# Side-chain swaps in an antibody Fv against a helix-turn-helix protein

The target is a helix-turn-helix domain-containing protein from Actinomycetes, and the sequence used here may be just one domain of it.

Target sequence: MSTQVAEMWIPTTETFAARLALIRWRMGWNMKEAALACGFPQQVWRGWELHNRSPRHFAEIAQQISERTGVDDYWIMTGKQNAPRPDGPEGIHDGVRPKGFEPPTF

Starting antibody Fv: VH: QVQLVQSGAEVKKPGSSVKVSCKASGGSFSIYFISWVRQAPGQGLEWMGGILPVVGKANYAQKFQGRVTITADESTSTAYMELSSLRSEDTAVYYCARLEYYPSRRSGFKSGVLGIWGQGTTVTVSS VL: QSALTQPASVSASPGQSITISCTGTSSDIGYYGSISWYQQHPGKAPKLLIFDVDKRPSGVSHRFSGSKSGNTASLTISGLQAEDEADYYCASSQLKGRFVFGTGTKVTVL

This is the structural model for those sequences.
């Protein structure tokens, strides 16, 4: 039997913990580095990823991770992508340029 | 409004090292990935590596691994690129650039681009 | 890491349209590739022209458009003008903050 006796973990993006692990892989970070880059205490990040804890202010936390990693905050919260915007002057040619506000980075 | 200001031009002899600085002003520094890109005379753009200052972790292009060292000083909002064992073919303009994320419709990831560039630093390697 | 392949040069008369190709691997460009285009005038730093294959930042003329098919991205400049004479680079955003640039295309306005 290739699985553990108690419970088999199957790779997925349906948990917040799994999505954080994928983000770390994309960025090339360990958990300490991810916490630093995203502006959280290491023990808080480890709680999310290793113990599947749910953040109390999920939307705000997801937005902060999104700003620091470039991962869409809706995907961080839900595991789902936003619907594609329809083509058109107002939809495609809204030049989204980092402004004097917090632009996202790695 | 963030600006990246680089150190002045340098003339170096083969076998020596050069250290180029890239100072950020008008915004946050430590949480943004800073890339280094070079361009030899009449040639294309070549990504060398970059660093996320708050983490202090640099990533390097394979071609430059072992010769380039990229560092950052959060207290002065300055990134550095040091290239050692200089050769004549290292004569180039060296740019720093900041990674920006723009919206994307193709995935759950934003589009990574080099949106803010320094003015460039000319390094000439000659005997 | 191999550069993305672009034609070395393209030239046309004012008012004509040109297309610059940018070819790489499936991991560089393919379904998930994040392709951007940069314009560089002589002596100047590059400037972002197109992001996410076909999106224009604010302030970039609608004469610039992008597309992708298979492992090839394309930049089209319609209504060519003298100020479009510059070098053009595609780039693929990679994992861990890495970038791969194209070999570059010199555009000459005749």
């Amino acid at each position: 039997m290739s699985t553990q006796v108690a419970e088999m973990w199957i790779p997925t993006t349906e948990t917040f913990a799994a999505r954080l692990a994928l983000i770390r892989w994309r960025m090339g970070w360990n958990m300490k580095e991810a916490a630093l880059a995203c502006g959280f205490p290491q023990q808080v990040w480890r709680g999310w990823e290793l113990h599947n804890r749910s953040p109390r202010h999920f939307a705000e936390i997801a937005q902060q991770i999104s700003e620091r990693t470039g991962v869409d905050d809706y995907w961080i919260m839900t595991g789902k992508q936003n619907a594609p915007r329809p083509d058109g002057p107002e939809g495609i040619h809204d030049g989204v340029r980092p402004k004097g506000f917090e632009p996202p980075t790695f | 409004q963030v600006q990246l200001v680089q150190s002045g031009a340098e003339v170096k002899k083969p076998g020596s090292s050069v250290k180029v600085s890239c100072k950020a002003s008008g915004g946050s520094f430590s949480i943004y990935f800073i890339s280094w890109v070079r361009q030899a005379p009449g040639q294309g753009l070549e990504w060398m590596g970059g660093i996320l200052p708050v983490v202090g972790k640099a990533n390097y292009a394979q071609k430059f691994q072992g010769r380039v060292t990229i560092t950052a000083d959060e207290s002065t909002s300055t990134a550095y690129m040091e290239l050692s064992s200089l050769r004549s073919e290292d004569t180039a303009v060296y740019y720093c650039a900041r990674l920006e994320y723009y919206p994307s419709r193709r995935s759950g990831f934003k589009s990574g681009v080099l949106g803010i560039w320094g003015q460039g630093t000319t390094v000439t390697v000659s005997s | 890491q191999s550069a993305l392949t672009q034609p070395a040069s393209v030239s046309a008369s004012p008012g004509q349209s040109i297309t610059i190709s940018c070819t790489g691997t499936s991991s560089d460009i393919g379904y998930y590739g994040s392709i951007s285009w940069y314009q560089q005038h002589p002596g100047k730093a590059p400037k972002l022209l197109i992001f996410d294959v076909d999106k224009r930042p604010s302030g970039v003329s609608h004469r610039f458009s992008g597309s992708k098919s298979g492992n090839t991205a394309s930049l089209t400049i319609s209504g060519l003008q003298a100020e479009d004479e510059a070098d053009y680079y595609c780039a693929s955003s990679q994992l861990k903050g890495r970038f791969v640039f194209g070999t570059g295309t010199k555009v000459t306005v005749l």

The site combines helical surfaces, including Arg26, Glu33, Ala37 and Thr69, with loops around Gly28, Gly70 and Arg85. Binder residues are labelled VH or VL, and all others belong to the target. Numbering runs sequentially along each chain rather than by an antibody scheme.

All structures and binding effects here are model predictions, not experimental findings. Each candidate makes two swaps in the incumbent, the best design so far, and is compared with it.

## VL Pro57Leu and VL Ser93Glu

Neither VL Pro57, in CDR-L2, nor VL Ser93, in CDR-L3, has a persistent contact with the target. With both swapped, predicted affinity increases, and the candidate becomes the incumbent.

The Fv settles a little differently, and VL Glu93 forms a salt bridge with Arg26, while VL Leu57 still has no partner. Pairing opposite charges is the likelier source of the gain, although the swaps are not tested separately.

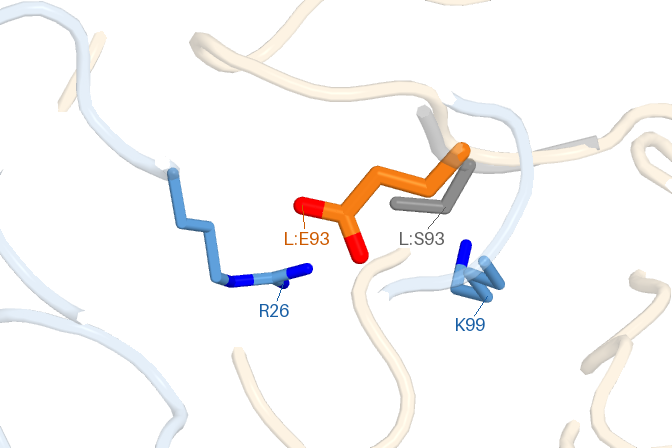
VL Ser93Glu near Arg26 and Lys99, with the old binder laid onto the new pose, the old side chain gray, the new one orange and target residues blue. The close-ups each come from a single predicted structure, whose polar contacts are dashed; the discussion ignores those that don't recur across predictions.

## VH Arg106His and VL Ser92Tyr

VH Arg106 in CDR-H3 and VL Ser92 in CDR-L3 both lack lasting target contacts. Predicted affinity decreases, so the incumbent stays.

Neither new residue engages the target, yet the Fv docks differently. The contacts do not explain the loss.

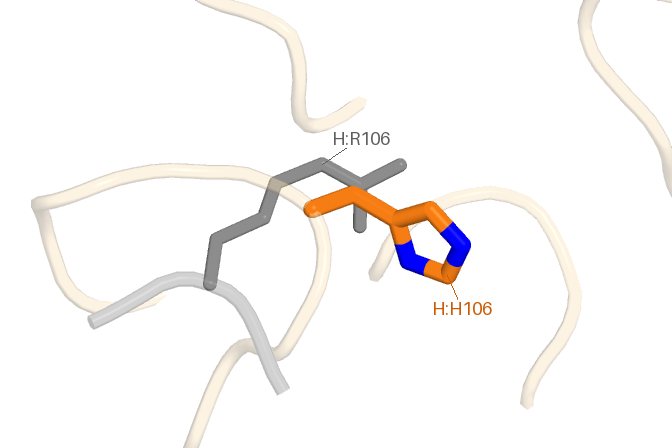
VH Arg106His, with no target residue near enough to draw.

## VH Tyr101Pro and VL Gln94Gly

VH Tyr101, in CDR-H3, lies against Thr69 and Gly70 and hydrogen-bonds to the Thr69 backbone. VL Gln94 only grazes Lys99. This pair brings a large decrease in predicted affinity and is discarded.

In a different binding orientation, VH Pro101 meets Arg68, and the VL Gly94 backbone hydrogen-bonds to Arg26. Proline lacks tyrosine's reach and hydroxyl, while glycine loosens a backbone, so either could unsettle its loop.

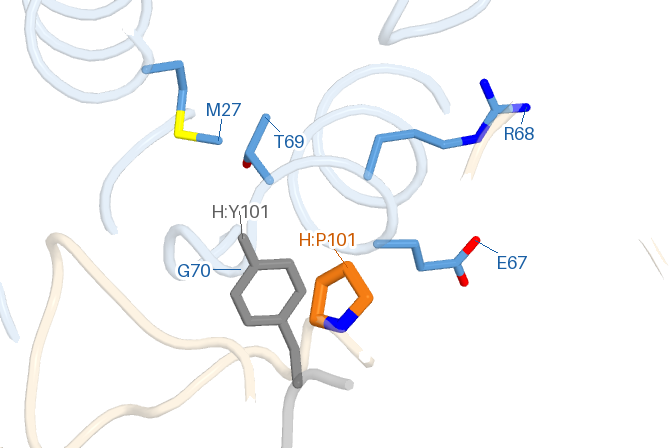
VH Tyr101Pro with Met27 and the stretch from Glu67 to Gly70.

## VH Ile31Thr and VH Tyr101Met

VH Ile31, in CDR-H1, rests against Arg68, and VH Tyr101 covers Thr69 and Gly70. Predicted affinity decreases, leaving the incumbent in place.

VH Thr31 still meets Arg68. VH Met101 keeps Gly70 but loses both the packing and the hydrogen bond at Thr69, which suggests that a flexible chain substitutes poorly for the broad ring.

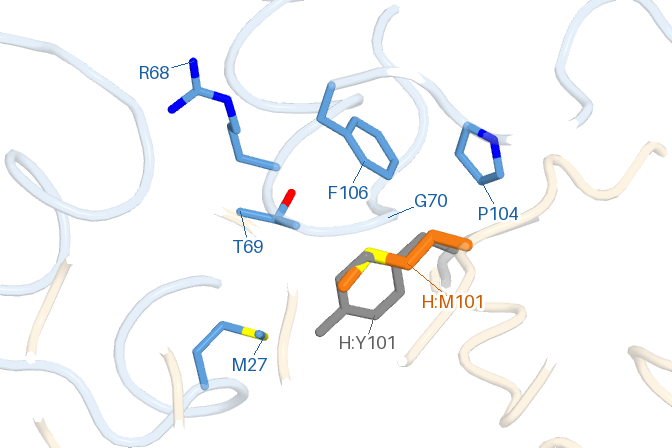
VH Tyr101Met with Met27, Arg68, Thr69 and Gly70.

## VH Gly108Ile and VL Ser34Asp

VH Gly108, in CDR-H3, makes a main-chain hydrogen bond with the Asp72 backbone. VL Ser34, in CDR-L1, has no regular partner on the target. The result is an increase in predicted affinity, and both swaps join the incumbent.

VH Ile108 preserves the backbone bond and adds packing against Trp75 and Gln81. Its branched hydrocarbon plausibly covers surface that glycine leaves bare. VL Asp34 gains no steady contact, though an indirect contribution remains possible.

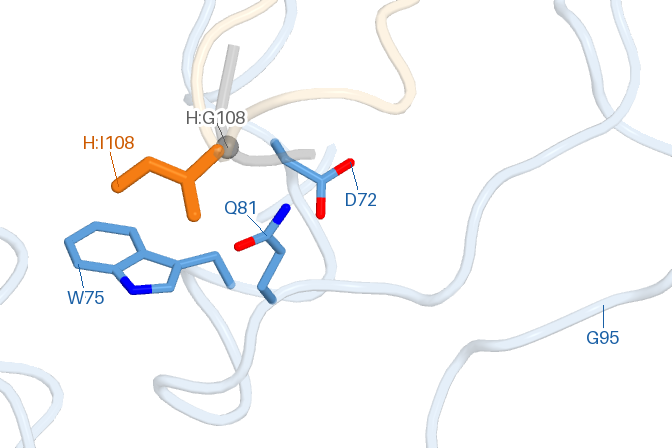
VH Gly108Ile with Asp72, Trp75, Gln81 and Gly95.

## VH Pro103Ile and VH Arg105Tyr

In CDR-H3, VH Pro103 holds no consistent contact. VH Arg105 lies along Pro84 and Arg85, hydrogen-bonds to the Arg85 backbone and forms a salt bridge with Asp87. Predicted affinity decreases, and the pair is dropped.

VH Ile103 brushes Gly95 and Val96. VH Tyr105 lies against Asn82, Pro84 and Arg85 and bonds to Gln81 through its backbone, but the salt bridge is gone. Elsewhere, VH Tyr101 and VH Phe109 gain packing while VH Lys110 loses its hydrogen bond to Ser66. The extra packing apparently fails to offset the polar losses or the removal of a loop-stiffening proline.

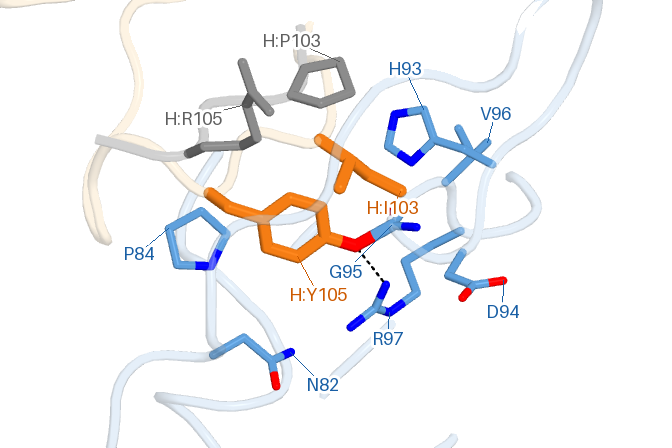
VH Arg105Tyr and VH Pro103Ile with Asn82, Pro84 and His93 through Arg97.

## VH Lys57Thr and VH Ile108Gly

VH Lys57, in CDR-H2, lies against Glu33, forms a salt bridge with it and hydrogen-bonds to the Gly28 backbone. VH Ile108 contacts Trp75 and Gln81. Predicted affinity decreases sharply, and the incumbent stands.

Short, neutral VH Thr57 scarcely reaches Glu33, and VH Gly108 retains only the backbone bond to Asp72. Two separate patches lose contacts, so both swaps probably contribute.

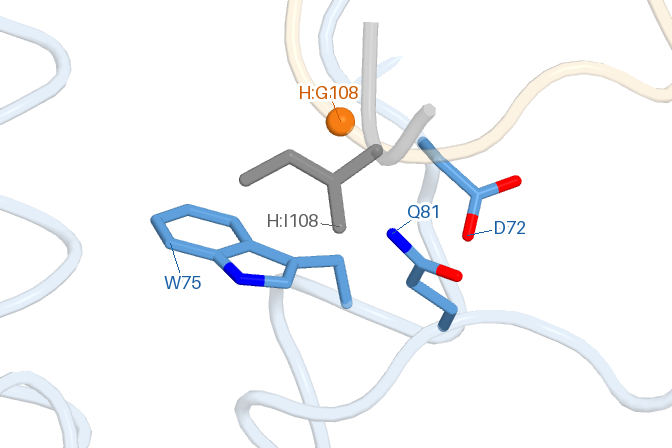
VH Ile108Gly with Asp72, Trp75 and Gln81.

## VH Val55Trp and VL Lys55Tyr

VH Val55, in CDR-H2, sits against Glu33 and Ala37, while VL Lys55, in CDR-L2, lightly touches Asp87. A steep decrease in predicted affinity rules this candidate out.

The model finds no reliable placement for the Fv, so new contacts cannot be assigned. Tryptophan may be too bulky for valine's place against the helix, and removing a positive charge near Asp87 could also matter.

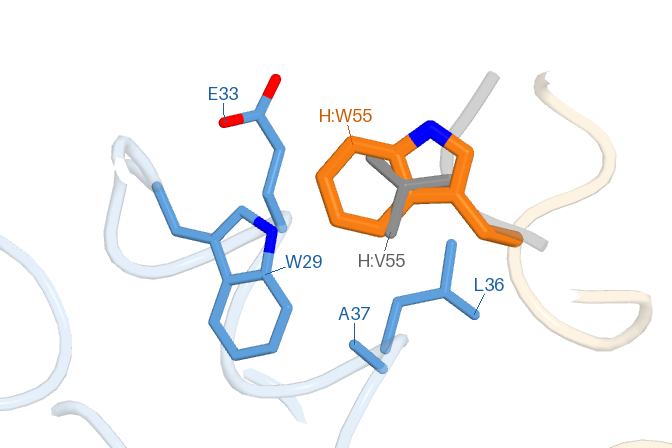
VH Val55Trp with Trp29, Glu33, Leu36 and Ala37.

## VH Lys57His and VH Tyr101Asn

VH Lys57 links Glu33 and Gly28. In the present incumbent, VH Tyr101 rests on Thr69 and Gly70 without its earlier hydrogen bond. Predicted affinity decreases greatly, and neither swap is kept.

VH His57 touches and hydrogen-bonds to Glu33, but the salt bridge and the Gly28 bond disappear. VH Asn101 merely skims Gly70. VH Leu52 also loses Ala37, and VL Lys96 loses Gly28. Histidine, shorter and mostly neutral, seems an incomplete replacement for lysine, and asparagine covers less surface than tyrosine.

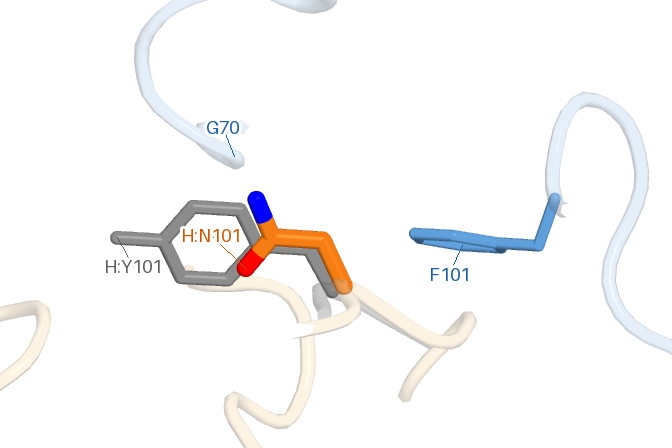
VH Tyr101Asn with Gly70 and Phe101 of the target.

## VH Pro103Val and VH Lys110Tyr

VH Pro103 has no fixed partner. VH Lys110, also in CDR-H3, hydrogen-bonds to Ser66 and meets Gly70 through packing and a backbone-to-backbone bond. Here predicted affinity decreases, so the incumbent is retained.

VH Val103 reaches Arg97. VH Tyr110 keeps the Gly70 contacts and gives up Ser66 for packing and a hydrogen bond at Asp72. VH Arg105 gains a salt bridge with Asp72 but comes close to the like charge of Arg85. That repulsion and the lost Ser66 bond may outweigh the additions.

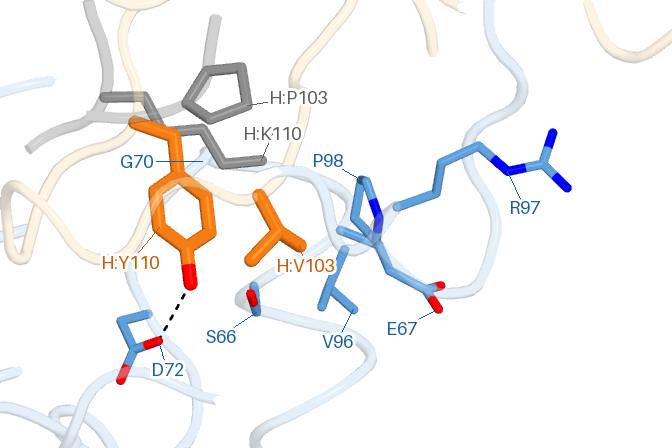
VH Lys110Tyr and VH Pro103Val with Ser66, Gly70, Asp72 and Arg97.

## VH Lys57Asn and VH Pro103Met

These swaps replace the lysine that engages Glu33 and Gly28 and the proline that has no steady contact. Predicted affinity decreases by a wide margin, and the candidate is set aside.

No trustworthy pose emerges. Asparagine cannot form the salt bridge, which fits the other losses at VH position 57, but freeing the CDR-H3 backbone may add to the damage.

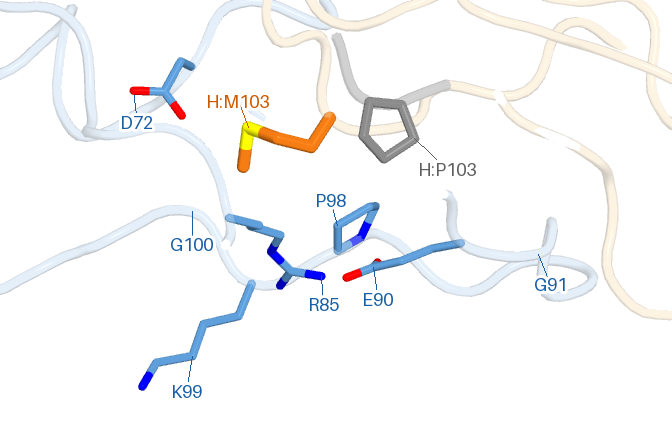
VH Pro103Met with Asp72, Arg85, Glu90 and Lys99.

## VH Ser107Arg and VL Lys96Ser

VH Ser107, in CDR-H3, grazes Gln81. VL Lys96, in CDR-L3, lies across Met27 and Gly28 and shares a backbone hydrogen bond with Arg26. Predicted affinity decreases, and the incumbent is unchanged.

VH Arg107 makes only glancing contact with Asp72 and Gln81. VL Ser96 hydrogen-bonds to the Met27 backbone in place of all the lysine's contacts, suggesting that lysine's long hydrocarbon stem is useful here.

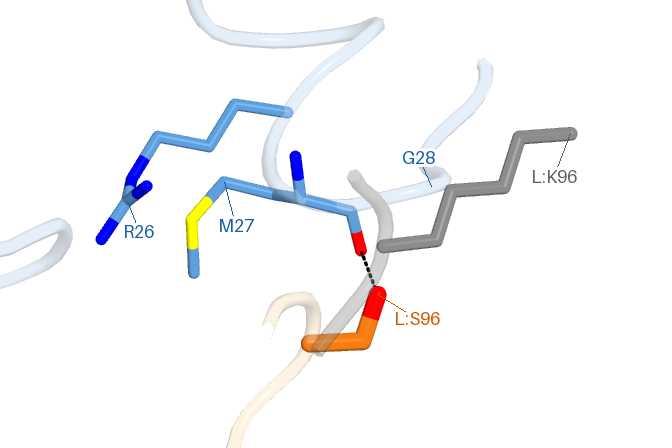
VL Lys96Ser with Arg26, Met27 and Gly28.

## VH Leu52Ile and VH Ser107Gly

VH Leu52, in CDR-H2, spans Trp29 and Ala37, while VH Ser107 just reaches Gln81. The candidate is passed over because predicted affinity decreases.

VH Gly107 remains marginal, near Asp72 and Gln81. VH Ile52 holds Trp29 but loses Ala37. Isoleucine branches closer to the backbone than leucine, which may keep it from covering both.

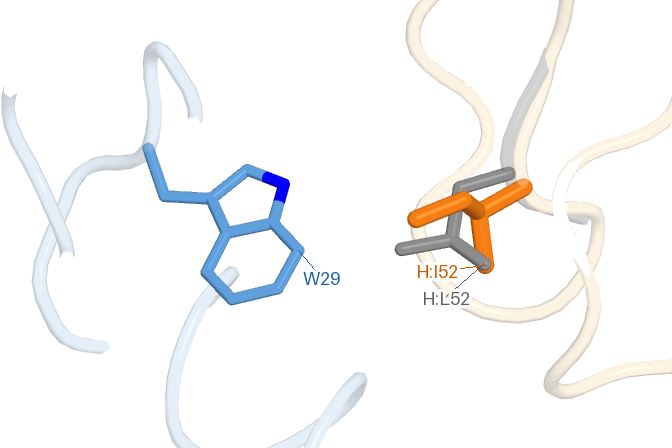
VH Leu52Ile beside Trp29.

## VH Lys57Phe and VH Ile108Gly

VH Lys57 supplies the charge opposite Glu33, and VH Ile108 the packing against Trp75 and Gln81. Predicted affinity decreases heavily, and the incumbent keeps its place.

The docking is too uncertain to interpret. Phenylalanine offers neither a charge nor a side-chain hydrogen-bond donor, and glycine has no side chain to pack, so both patches probably suffer.

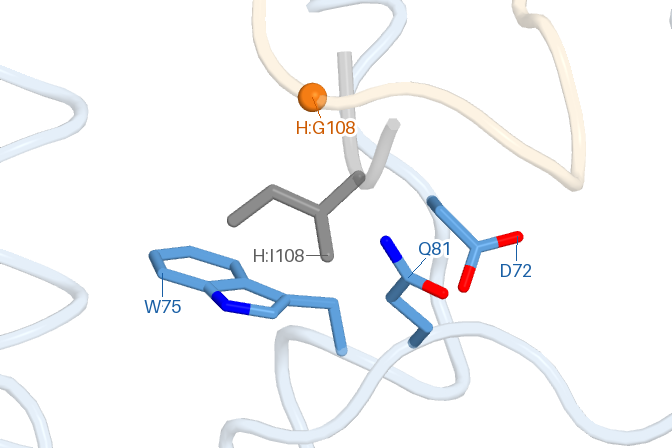
VH Ile108Gly alongside Asp72, Trp75 and Gln81.

## VH Leu52Ile and VL Leu95Tyr

VH Leu52 touches Trp29 and Ala37, and VL Leu95, in CDR-L3, nestles against Trp25 and Arg26. Predicted affinity decreases, so both leucines stay.

VH Ile52 again misses Ala37, and VL Tyr95 keeps only Arg26. As the Fv moves, VL Lys96 loses its Arg26 bond and Gly28 contact, and VH Lys57 loses packing against Glu33. The larger ring may displace CDR-L3, although its effect is not isolated.

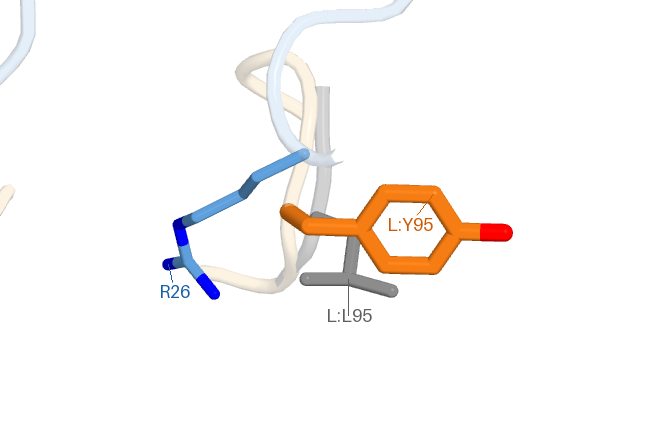
VL Leu95Tyr beside Arg26.

## VH Leu52Met and VH Arg105Lys

VH Leu52 bridges Trp29 and Ala37, while VH Arg105 engages Pro84, Arg85 and Asp87. Predicted affinity is essentially unchanged, which leaves the incumbent in place.

VH Met52 retains both contacts, consistent with a need for hydrophobic reach. VH Lys105 still meets Arg85 and adds a backbone bond to Gln81, but loses Pro84, the Arg85 hydrogen bond and the Asp87 salt bridge. That bridge therefore seems dispensable, at least in this combination.

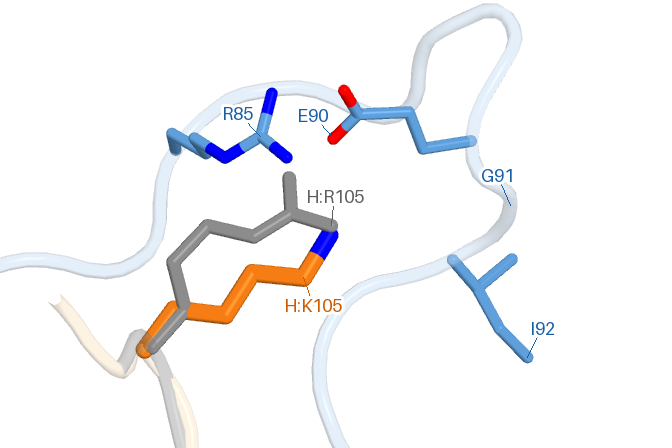
VH Arg105Lys with Arg85, Glu90, Gly91 and Ile92.

## VH Tyr101Ile and VH Phe109Ile

Both rings belong to CDR-H3, with VH Tyr101 against Thr69 and Gly70 and VH Phe109 against Arg26 and Val71. The decrease in predicted affinity is large, and the swaps are rejected.

VH Ile101 keeps only Gly70 and VH Ile109 only Arg26, while VH Tyr102 picks up Arg97. Each isoleucine covers less than the ring it replaces, so hydrophobicity alone appears insufficient.

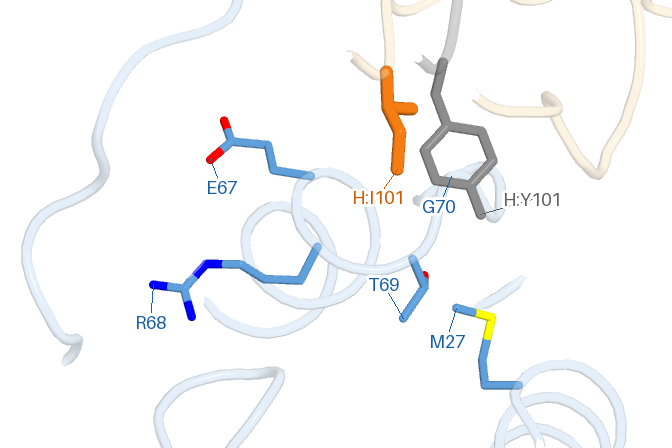
VH Tyr101Ile with Met27 and Glu67 through Gly70.

## The resulting design

The best design carries VL Pro57Leu, VL Ser93Glu, VL Ser34Asp and VH Gly108Ile. Its predicted affinity is far higher than that of the starting Fv, and its interface is modelled with confidence. The salt bridge seen when VL Glu93 is introduced is not among the final modelled contacts, so its lasting role is uncertain.

Final sequence: VH: QVQLVQSGAEVKKPGSSVKVSCKASGGSFSIYFISWVRQAPGQGLEWMGGILPVVGKANYAQKFQGRVTITADESTSTAYMELSSLRSEDTAVYYCARLEYYPSRRSIFKSGVLGIWGQGTTVTVSS VL: QSALTQPASVSASPGQSITISCTGTSSDIGYYGDISWYQQHPGKAPKLLIFDVDKRLSGVSHRFSGSKSGNTASLTISGLQAEDEADYYCASEQLKGRFVFGTGTKVTVL

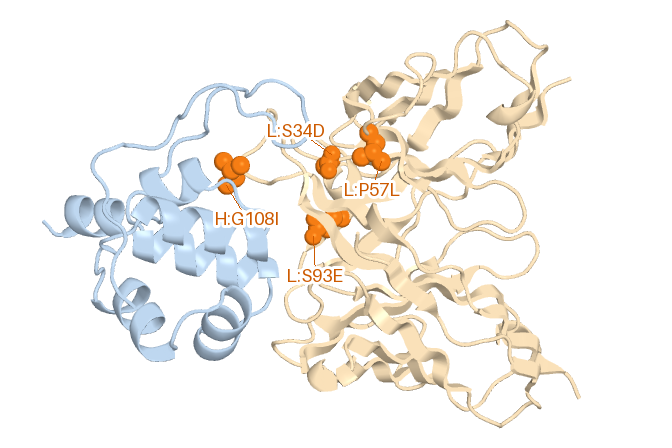
The final complex, with the target pale blue, the binder pale orange and the side chains that differ from the start as orange spheres.

## What this target wants from a binder

Because every swap comes with a partner, preferences at single positions are inferences. The predictions favor a long, positive side chain at VH Lys57, able to reach both Glu33 and the Gly28 backbone. Every candidate replacing it fares far worse. Nearby, they favor leucine or methionine at VH 52 across Trp29 and Ala37, and compact VH Val55 against the helix.

In CDR-H3, they favor aromatic rings at VH Tyr101 and VH Phe109, hydrophobic VH Ile108 against Trp75 and Gln81, and VH Lys110 beside Ser66, with the backbone bonds to Gly70 and Asp72 preserved. VH 105 appears to accept arginine or lysine. In CDR-L3, they favor VL Leu95 and VL Lys96 along Trp25 through Gly28, and possibly an acidic residue at VL 93 near Arg26.

The predictions argue against neutralizing VH Lys57, shrinking the contacting CDR-H3 rings, or putting bulky rings at VH 55 and VL 95. No candidate replacing VH Pro103 improves either, so even a residue without a steady contact may be worth keeping.